The target, a bacterial YgiT-type zinc finger domain-containing protein, had this sequence: MANCPLCGGEKKLGKTIYSVDLRGGVVVVRDVPAQICSQCGEEWIDAQTAQVLEEIVNEAKKRACQVEVLSF

The starting binder, a nanobody of 124 residues, had this one: QVQLQESGGGLVQAGGSLRLSCTTSGFTFSSYYLSWFRQAPGEEREFVGEIHIRRDYTRYADSVKGRFTISRDNAKNTFYLQMNSLKTEDTAVYYCARRHHNVDGDTGLGLDPWGQGTQVTVSS

Let's begin with the site, numbering each chain sequentially rather than by an antibody scheme. The binder's CDR2 loop gathered H52, R55 and Y57 around target L6. In CDR3, N102 and D104 formed backbone hydrogen bonds with target I45, while L109 lay against target Y18, I45 and the helical residues A50, L53 and E54. All the structures and binding effects that follow came from computation, not from measurement. Each candidate was compared with the best design so far, which we'll call the reference.

The first candidate carried L109E, in CDR3, and was expected to be a weaker binder. Leucine had occupied a largely hydrophobic patch that included target Y18, I45 and L53. Glutamate would bring a negative charge to that patch, next to the target's own E54, which may explain why the complex could no longer be modelled reliably.

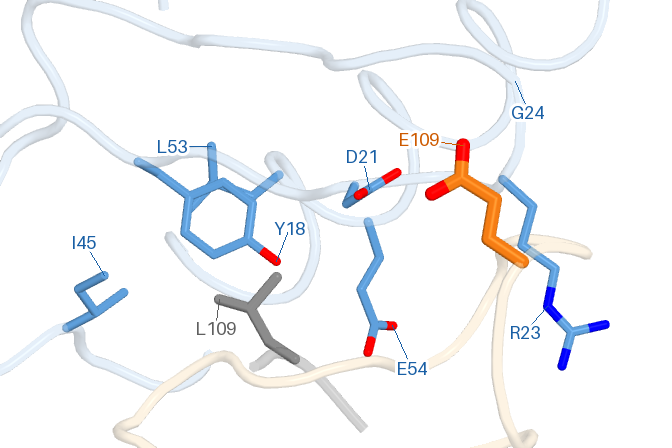
L109E laid onto the earlier pose, with the old side chain gray, the new one orange, and target residues including Y18, I45, L53 and E54 blue. Each close-up shows one of several predicted models, with close polar atoms joined by dashes; a bond that most other predictions lack is treated as absent in the text.

Y57V, in CDR2, was predicted to diminish binding. The tyrosine had rested on target P5 and L6, and with valine no convincing arrangement emerged. A short, branched side chain probably could not cover the surface that the ring had reached.

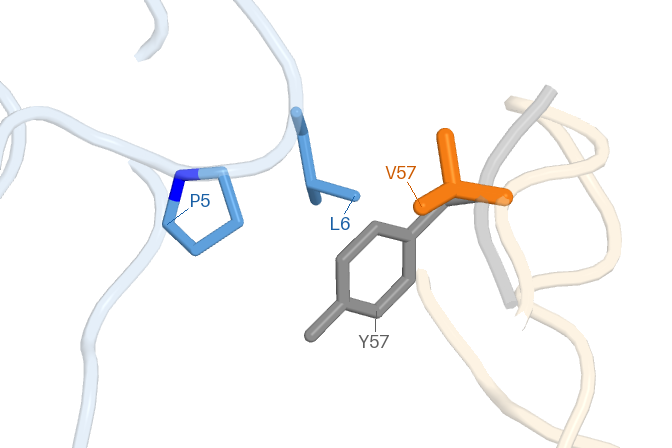
Y57V laid onto the earlier pose, beside target P5 and L6.

With D104Q, in CDR3, predicted affinity was higher. Glutamine kept the backbone hydrogen bond to target I45, added one to A47, and lay against W44 where aspartate had touched D46. Binder H101 also gained a hydrogen bond to the backbone of target S19. A longer, neutral side chain plausibly suited this acidic stretch of the target better than another negative charge. This candidate became the reference.

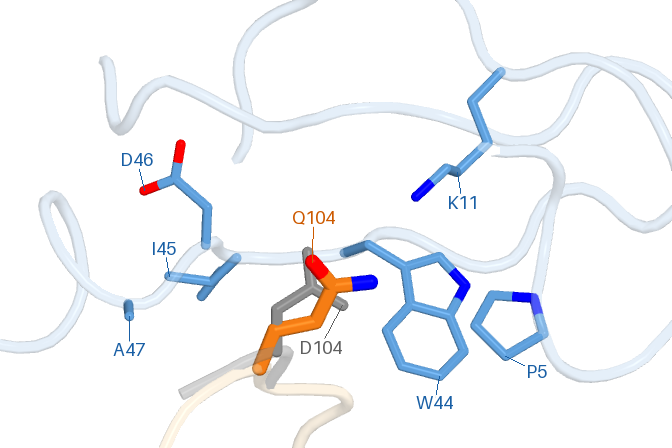
D104Q with target W44, I45, D46 and A47.

G108K, further along CDR3, was expected to help. In the reference, glycine only grazed target E54, whereas lysine formed a hydrogen bond to it through its backbone. Meanwhile, the bond from binder H101 to target S19 disappeared. A positive charge may have been welcome near the glutamate, although no salt bridge appeared. The substitution was carried forward with D104Q.

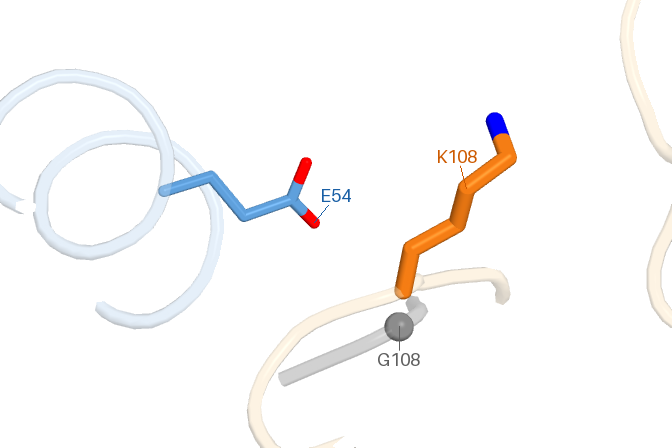
G108K beside target E54.

The CDR3 substitution D112T was expected to hurt. Aspartate had formed a salt bridge with target R23, while threonine found no lasting partner, and binder Q104 also lost its contact with target W44. Losing the charge pair was the likely cost.

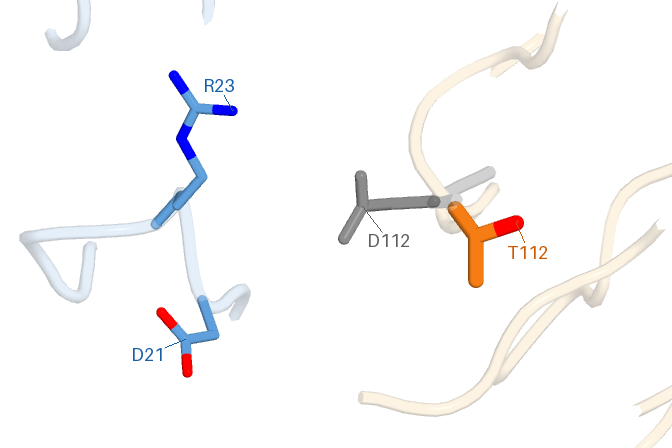
D112T with target D21 and R23.

Next door, P113Q gave a much lower predicted affinity. Proline had made no consistent contact with the target, so lost contacts did not explain why this candidate could not be placed with confidence. Because proline restricts the backbone, it may have been holding the base of CDR3 in shape.

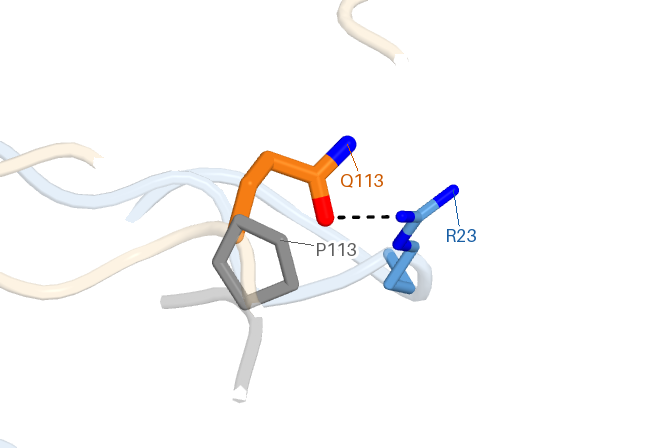
P113Q with target R23.

Back in CDR2, the Y57F candidate was expected to be a weaker binder. By now the tyrosine touched target W44 as well as P5 and L6. Phenylalanine, which lacks only the hydroxyl, kept P5 and L6 but lost W44. Together with the valine result, this suggested that the full reach of tyrosine mattered.

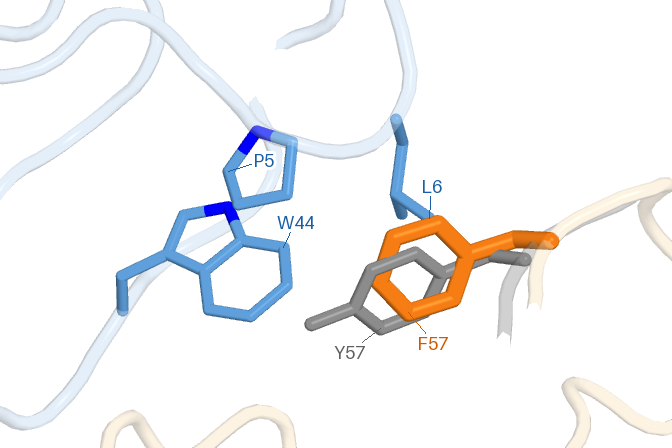
Y57F with target P5, L6 and W44.

Y33L, in CDR1, was predicted to diminish binding sharply. Tyrosine had only brushed target L6 and W44, yet leucine left the nanobody without a well-defined position on the target. Such light contacts hardly accounted for the effect. Perhaps the ring supported the neighbouring binding loops.

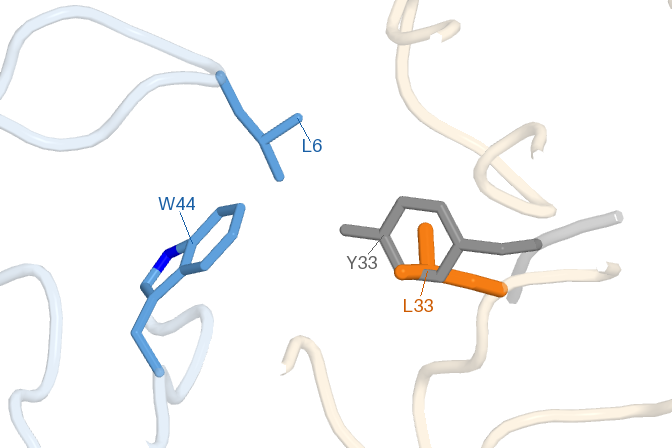
Y33L with target L6 and W44.

P113Y, at the base of CDR3, was expected to hurt a great deal. Tyrosine made glancing contact with target R23, where proline had no regular partner. Two quite different replacements had now fared badly here, which pointed to a role for proline in the shape of the loop.

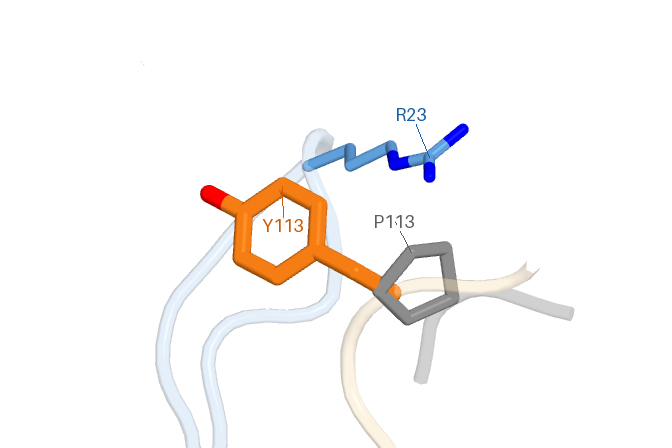
P113Y with target R23.

For H52Y, in CDR2, predicted affinity was far lower. Histidine had sat against target L6, and the tyrosine version yielded no trustworthy model of the complex. With binder R55 and Y57 gathered around the same leucine, there may have been too little room for a larger ring.

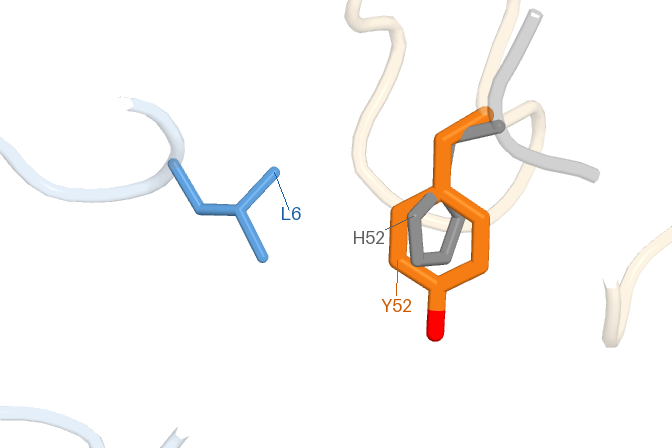
H52Y beside target L6.

D112W, in CDR3, was predicted to diminish binding. Like threonine before it, tryptophan gave up the salt bridge to target R23 and made no stable contact in return. Neither a small polar residue nor a large aromatic one stood in for aspartate, so its charge seemed to be what counted.

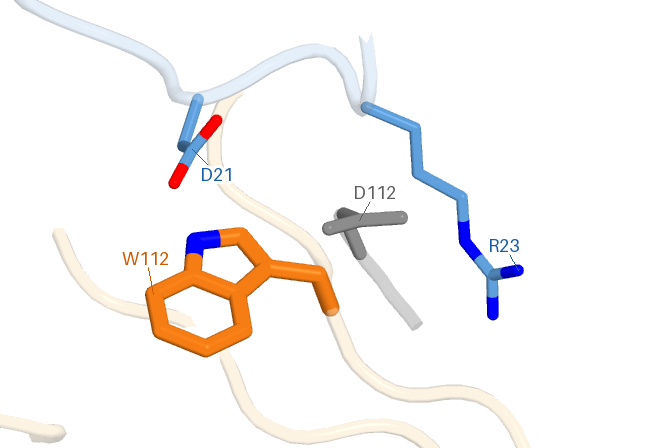
D112W with target D21 and R23.

The candidate with Q104P, in CDR3, was expected to be a much weaker binder. Proline touched target D46, A47 and A50, but lacked glutamine's contact with W44 and its backbone hydrogen bond with I45. Binder V103 gained a contact with target I45, while binder T107 let go of target A50 and E54. Proline has no amide hydrogen to donate and bends the chain, so it probably disrupted the pairing of the two backbones.

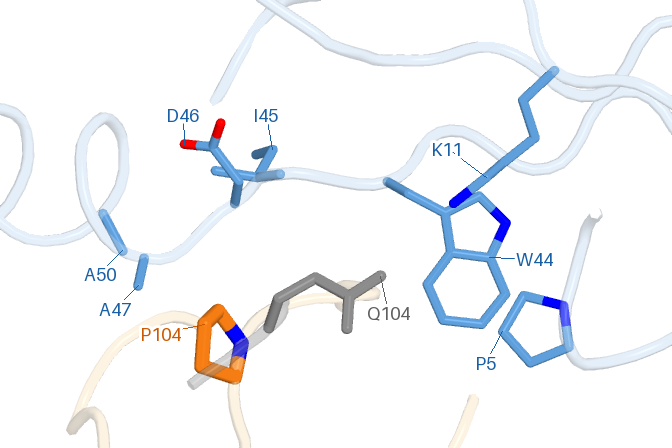
Q104P with target W44, I45, D46, A47 and A50.

T107W, in the same loop, lowered predicted affinity greatly. Threonine had fitted against target A50 and formed a hydrogen bond with E54. With tryptophan, no dependable binding geometry was found, possibly because its bulky rings could not fit so close to the target helix.

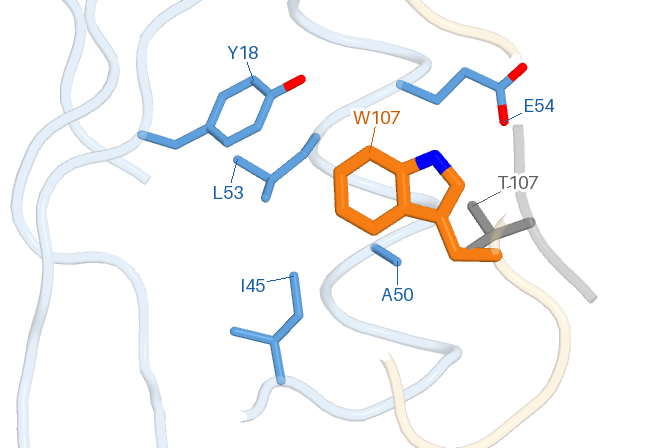
T107W with target Y18, I45, A50, L53 and E54.

R55L, in CDR2, was expected to hurt. Both side chains touched target L6, but only arginine also formed a hydrogen bond to its backbone. The bond between the backbone of binder G110 and target Y18 went too. Hydrophobic contact alone apparently could not replace arginine's polar tip.

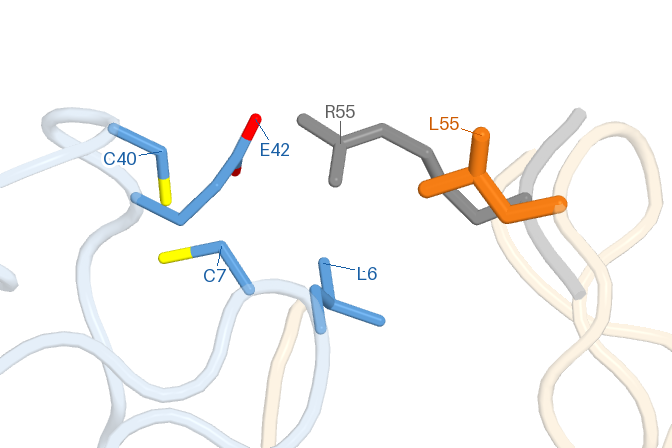
R55L with target L6, C7, C40 and E42.

G110L, in CDR3, was predicted to boost binding. Glycine had offered a backbone hydrogen bond to target Y18. Leucine instead nestled against target Y18, A50 and L53, with its backbone bonded to E54. The nanobody also shifted, bringing binder Q1 to target R23 and letting binder T28 touch and hydrogen-bond with target D21. In exchange, binder T107 and K108 lost their bonds to target E54, and T107 left target A50. Covering the hydrophobic patch plausibly outweighed those losses, and this candidate became the reference.

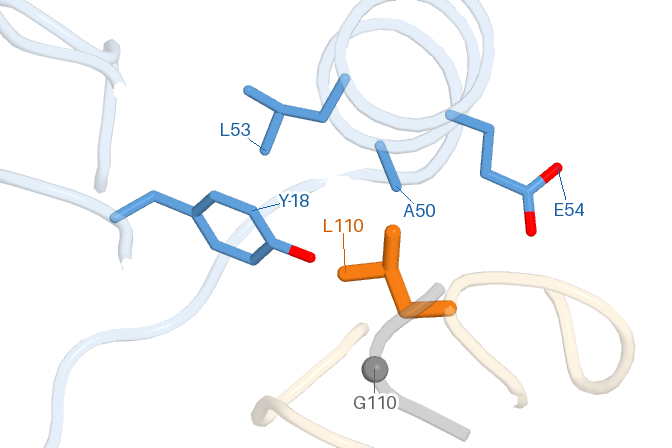
G110L with target Y18, A50, L53 and E54.

With H101F, in CDR3, the nanobody was expected to be a far weaker binder. Histidine had lain against target Y18, E43 and I45, whereas phenylalanine held on to nothing consistently. The binder moved, its T28 and S30 losing hydrogen bonds to target D21 and its R55 leaving target L6. The smaller, polar histidine ring may have been a better match for this partly charged surface.

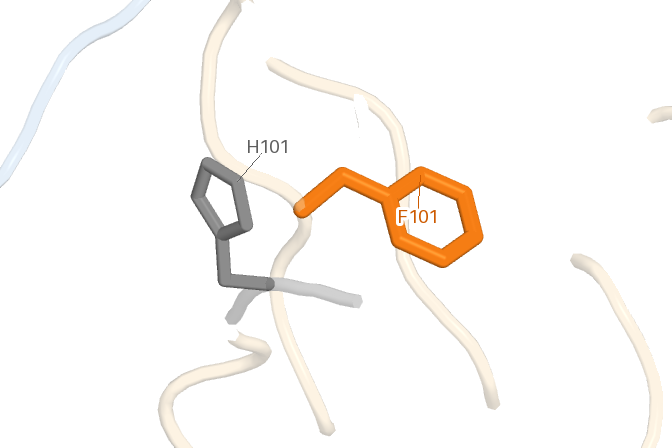
H101F with the old binder laid onto the new pose and no target residue close enough to be drawn.

Beside it, N102Q was predicted to diminish binding severely. Asparagine had formed hydrogen bonds with target E42 and the backbone of E43, leaned on W44, and paired its own backbone with that of I45. Glutamine is just one methylene longer, yet it left the placement of the binder uncertain. That extra length likely put the amide out of register with its partners.

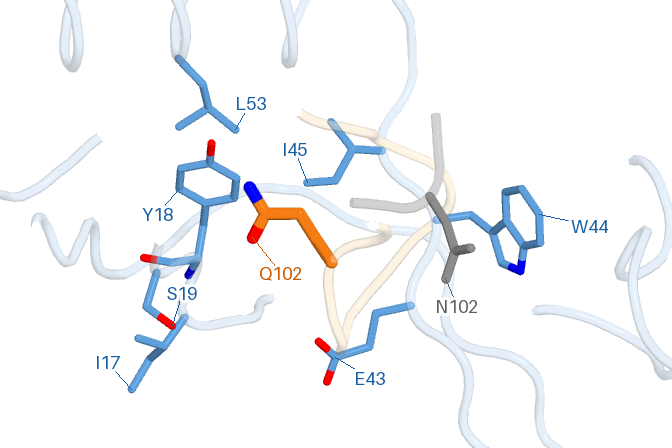
N102Q laid onto the earlier pose, with target residues including Y18, E43, W44 and I45.

L109Y, in CDR3, left predicted affinity about the same. In the shifted reference, leucine lay along the target helix at A47, A50, Q51 and E54, and tyrosine kept all of these but A47. Binder L110 gained side-by-side contact with target E54, while binder H101 lost touch with target E43. The position seemed to accept another large, uncharged side chain, in contrast to the earlier glutamate. The reference kept its leucine.

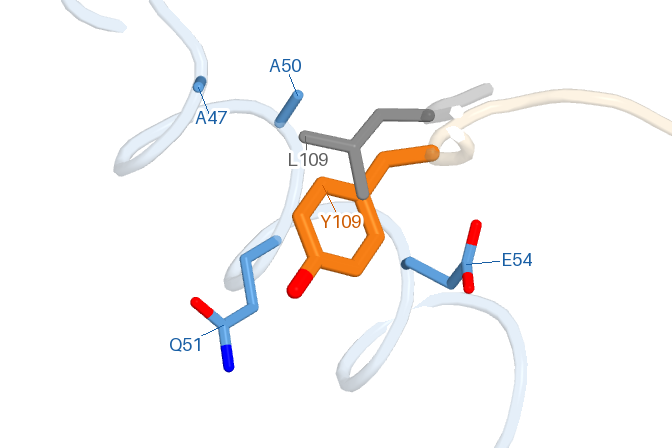
L109Y with target A47, A50, Q51 and E54.

The best design overall thus combined D104Q, G108K and G110L, and it was expected to be a much stronger binder than the starting nanobody. Its sequence was: QVQLQESGGGLVQAGGSLRLSCTTSGFTFSSYYLSWFRQAPGEEREFVGEIHIRRDYTRYADSVKGRFTISRDNAKNTFYLQMNSLKTEDTAVYYCARRHHNVQGDTKLLLDPWGQGTQVTVSS

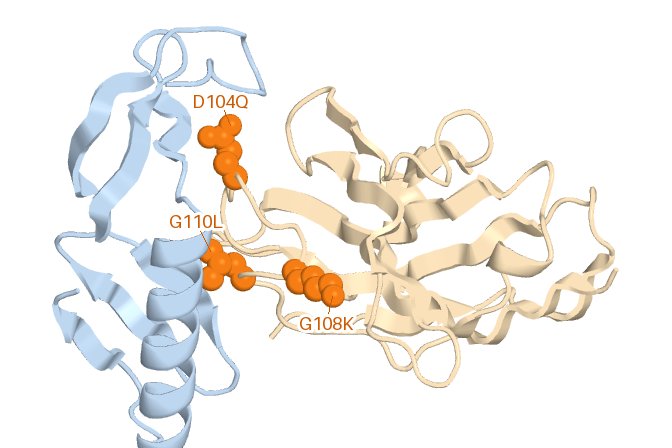
The whole final complex, with the target pale blue, the binder pale orange, and the side chains from D104Q, G108K and G110L as orange spheres.

So what did this target want from a binder? At the centre of the confidently modelled interface, the predictions favored a CDR3 backbone paired with target I45, with histidine at binder position 101, asparagine at 102 and neutral glutamine at 104. Toward the target's helix and Y18, they favored leucine at binder position 110 and leucine or tyrosine at 109. Lysine was preferred to glycine at 108, and aspartate did best at 112, though neither kept its target contact after the shift. Around target L6, the preferred binder residues were H52, R55 and Y57, with R55 ending in a salt bridge to target E42. Binder T28, F29, S30 and R98 engaged the target strand around D21, but were never varied.

The predictions argued against a negative charge at binder position 109, proline at 104, larger side chains at 52, 101, 102 or 107, and removing the polar tips at 55 and 57. They also favored keeping binder Y33 and P113, a reminder that a residue can matter greatly while hardly meeting the target at all.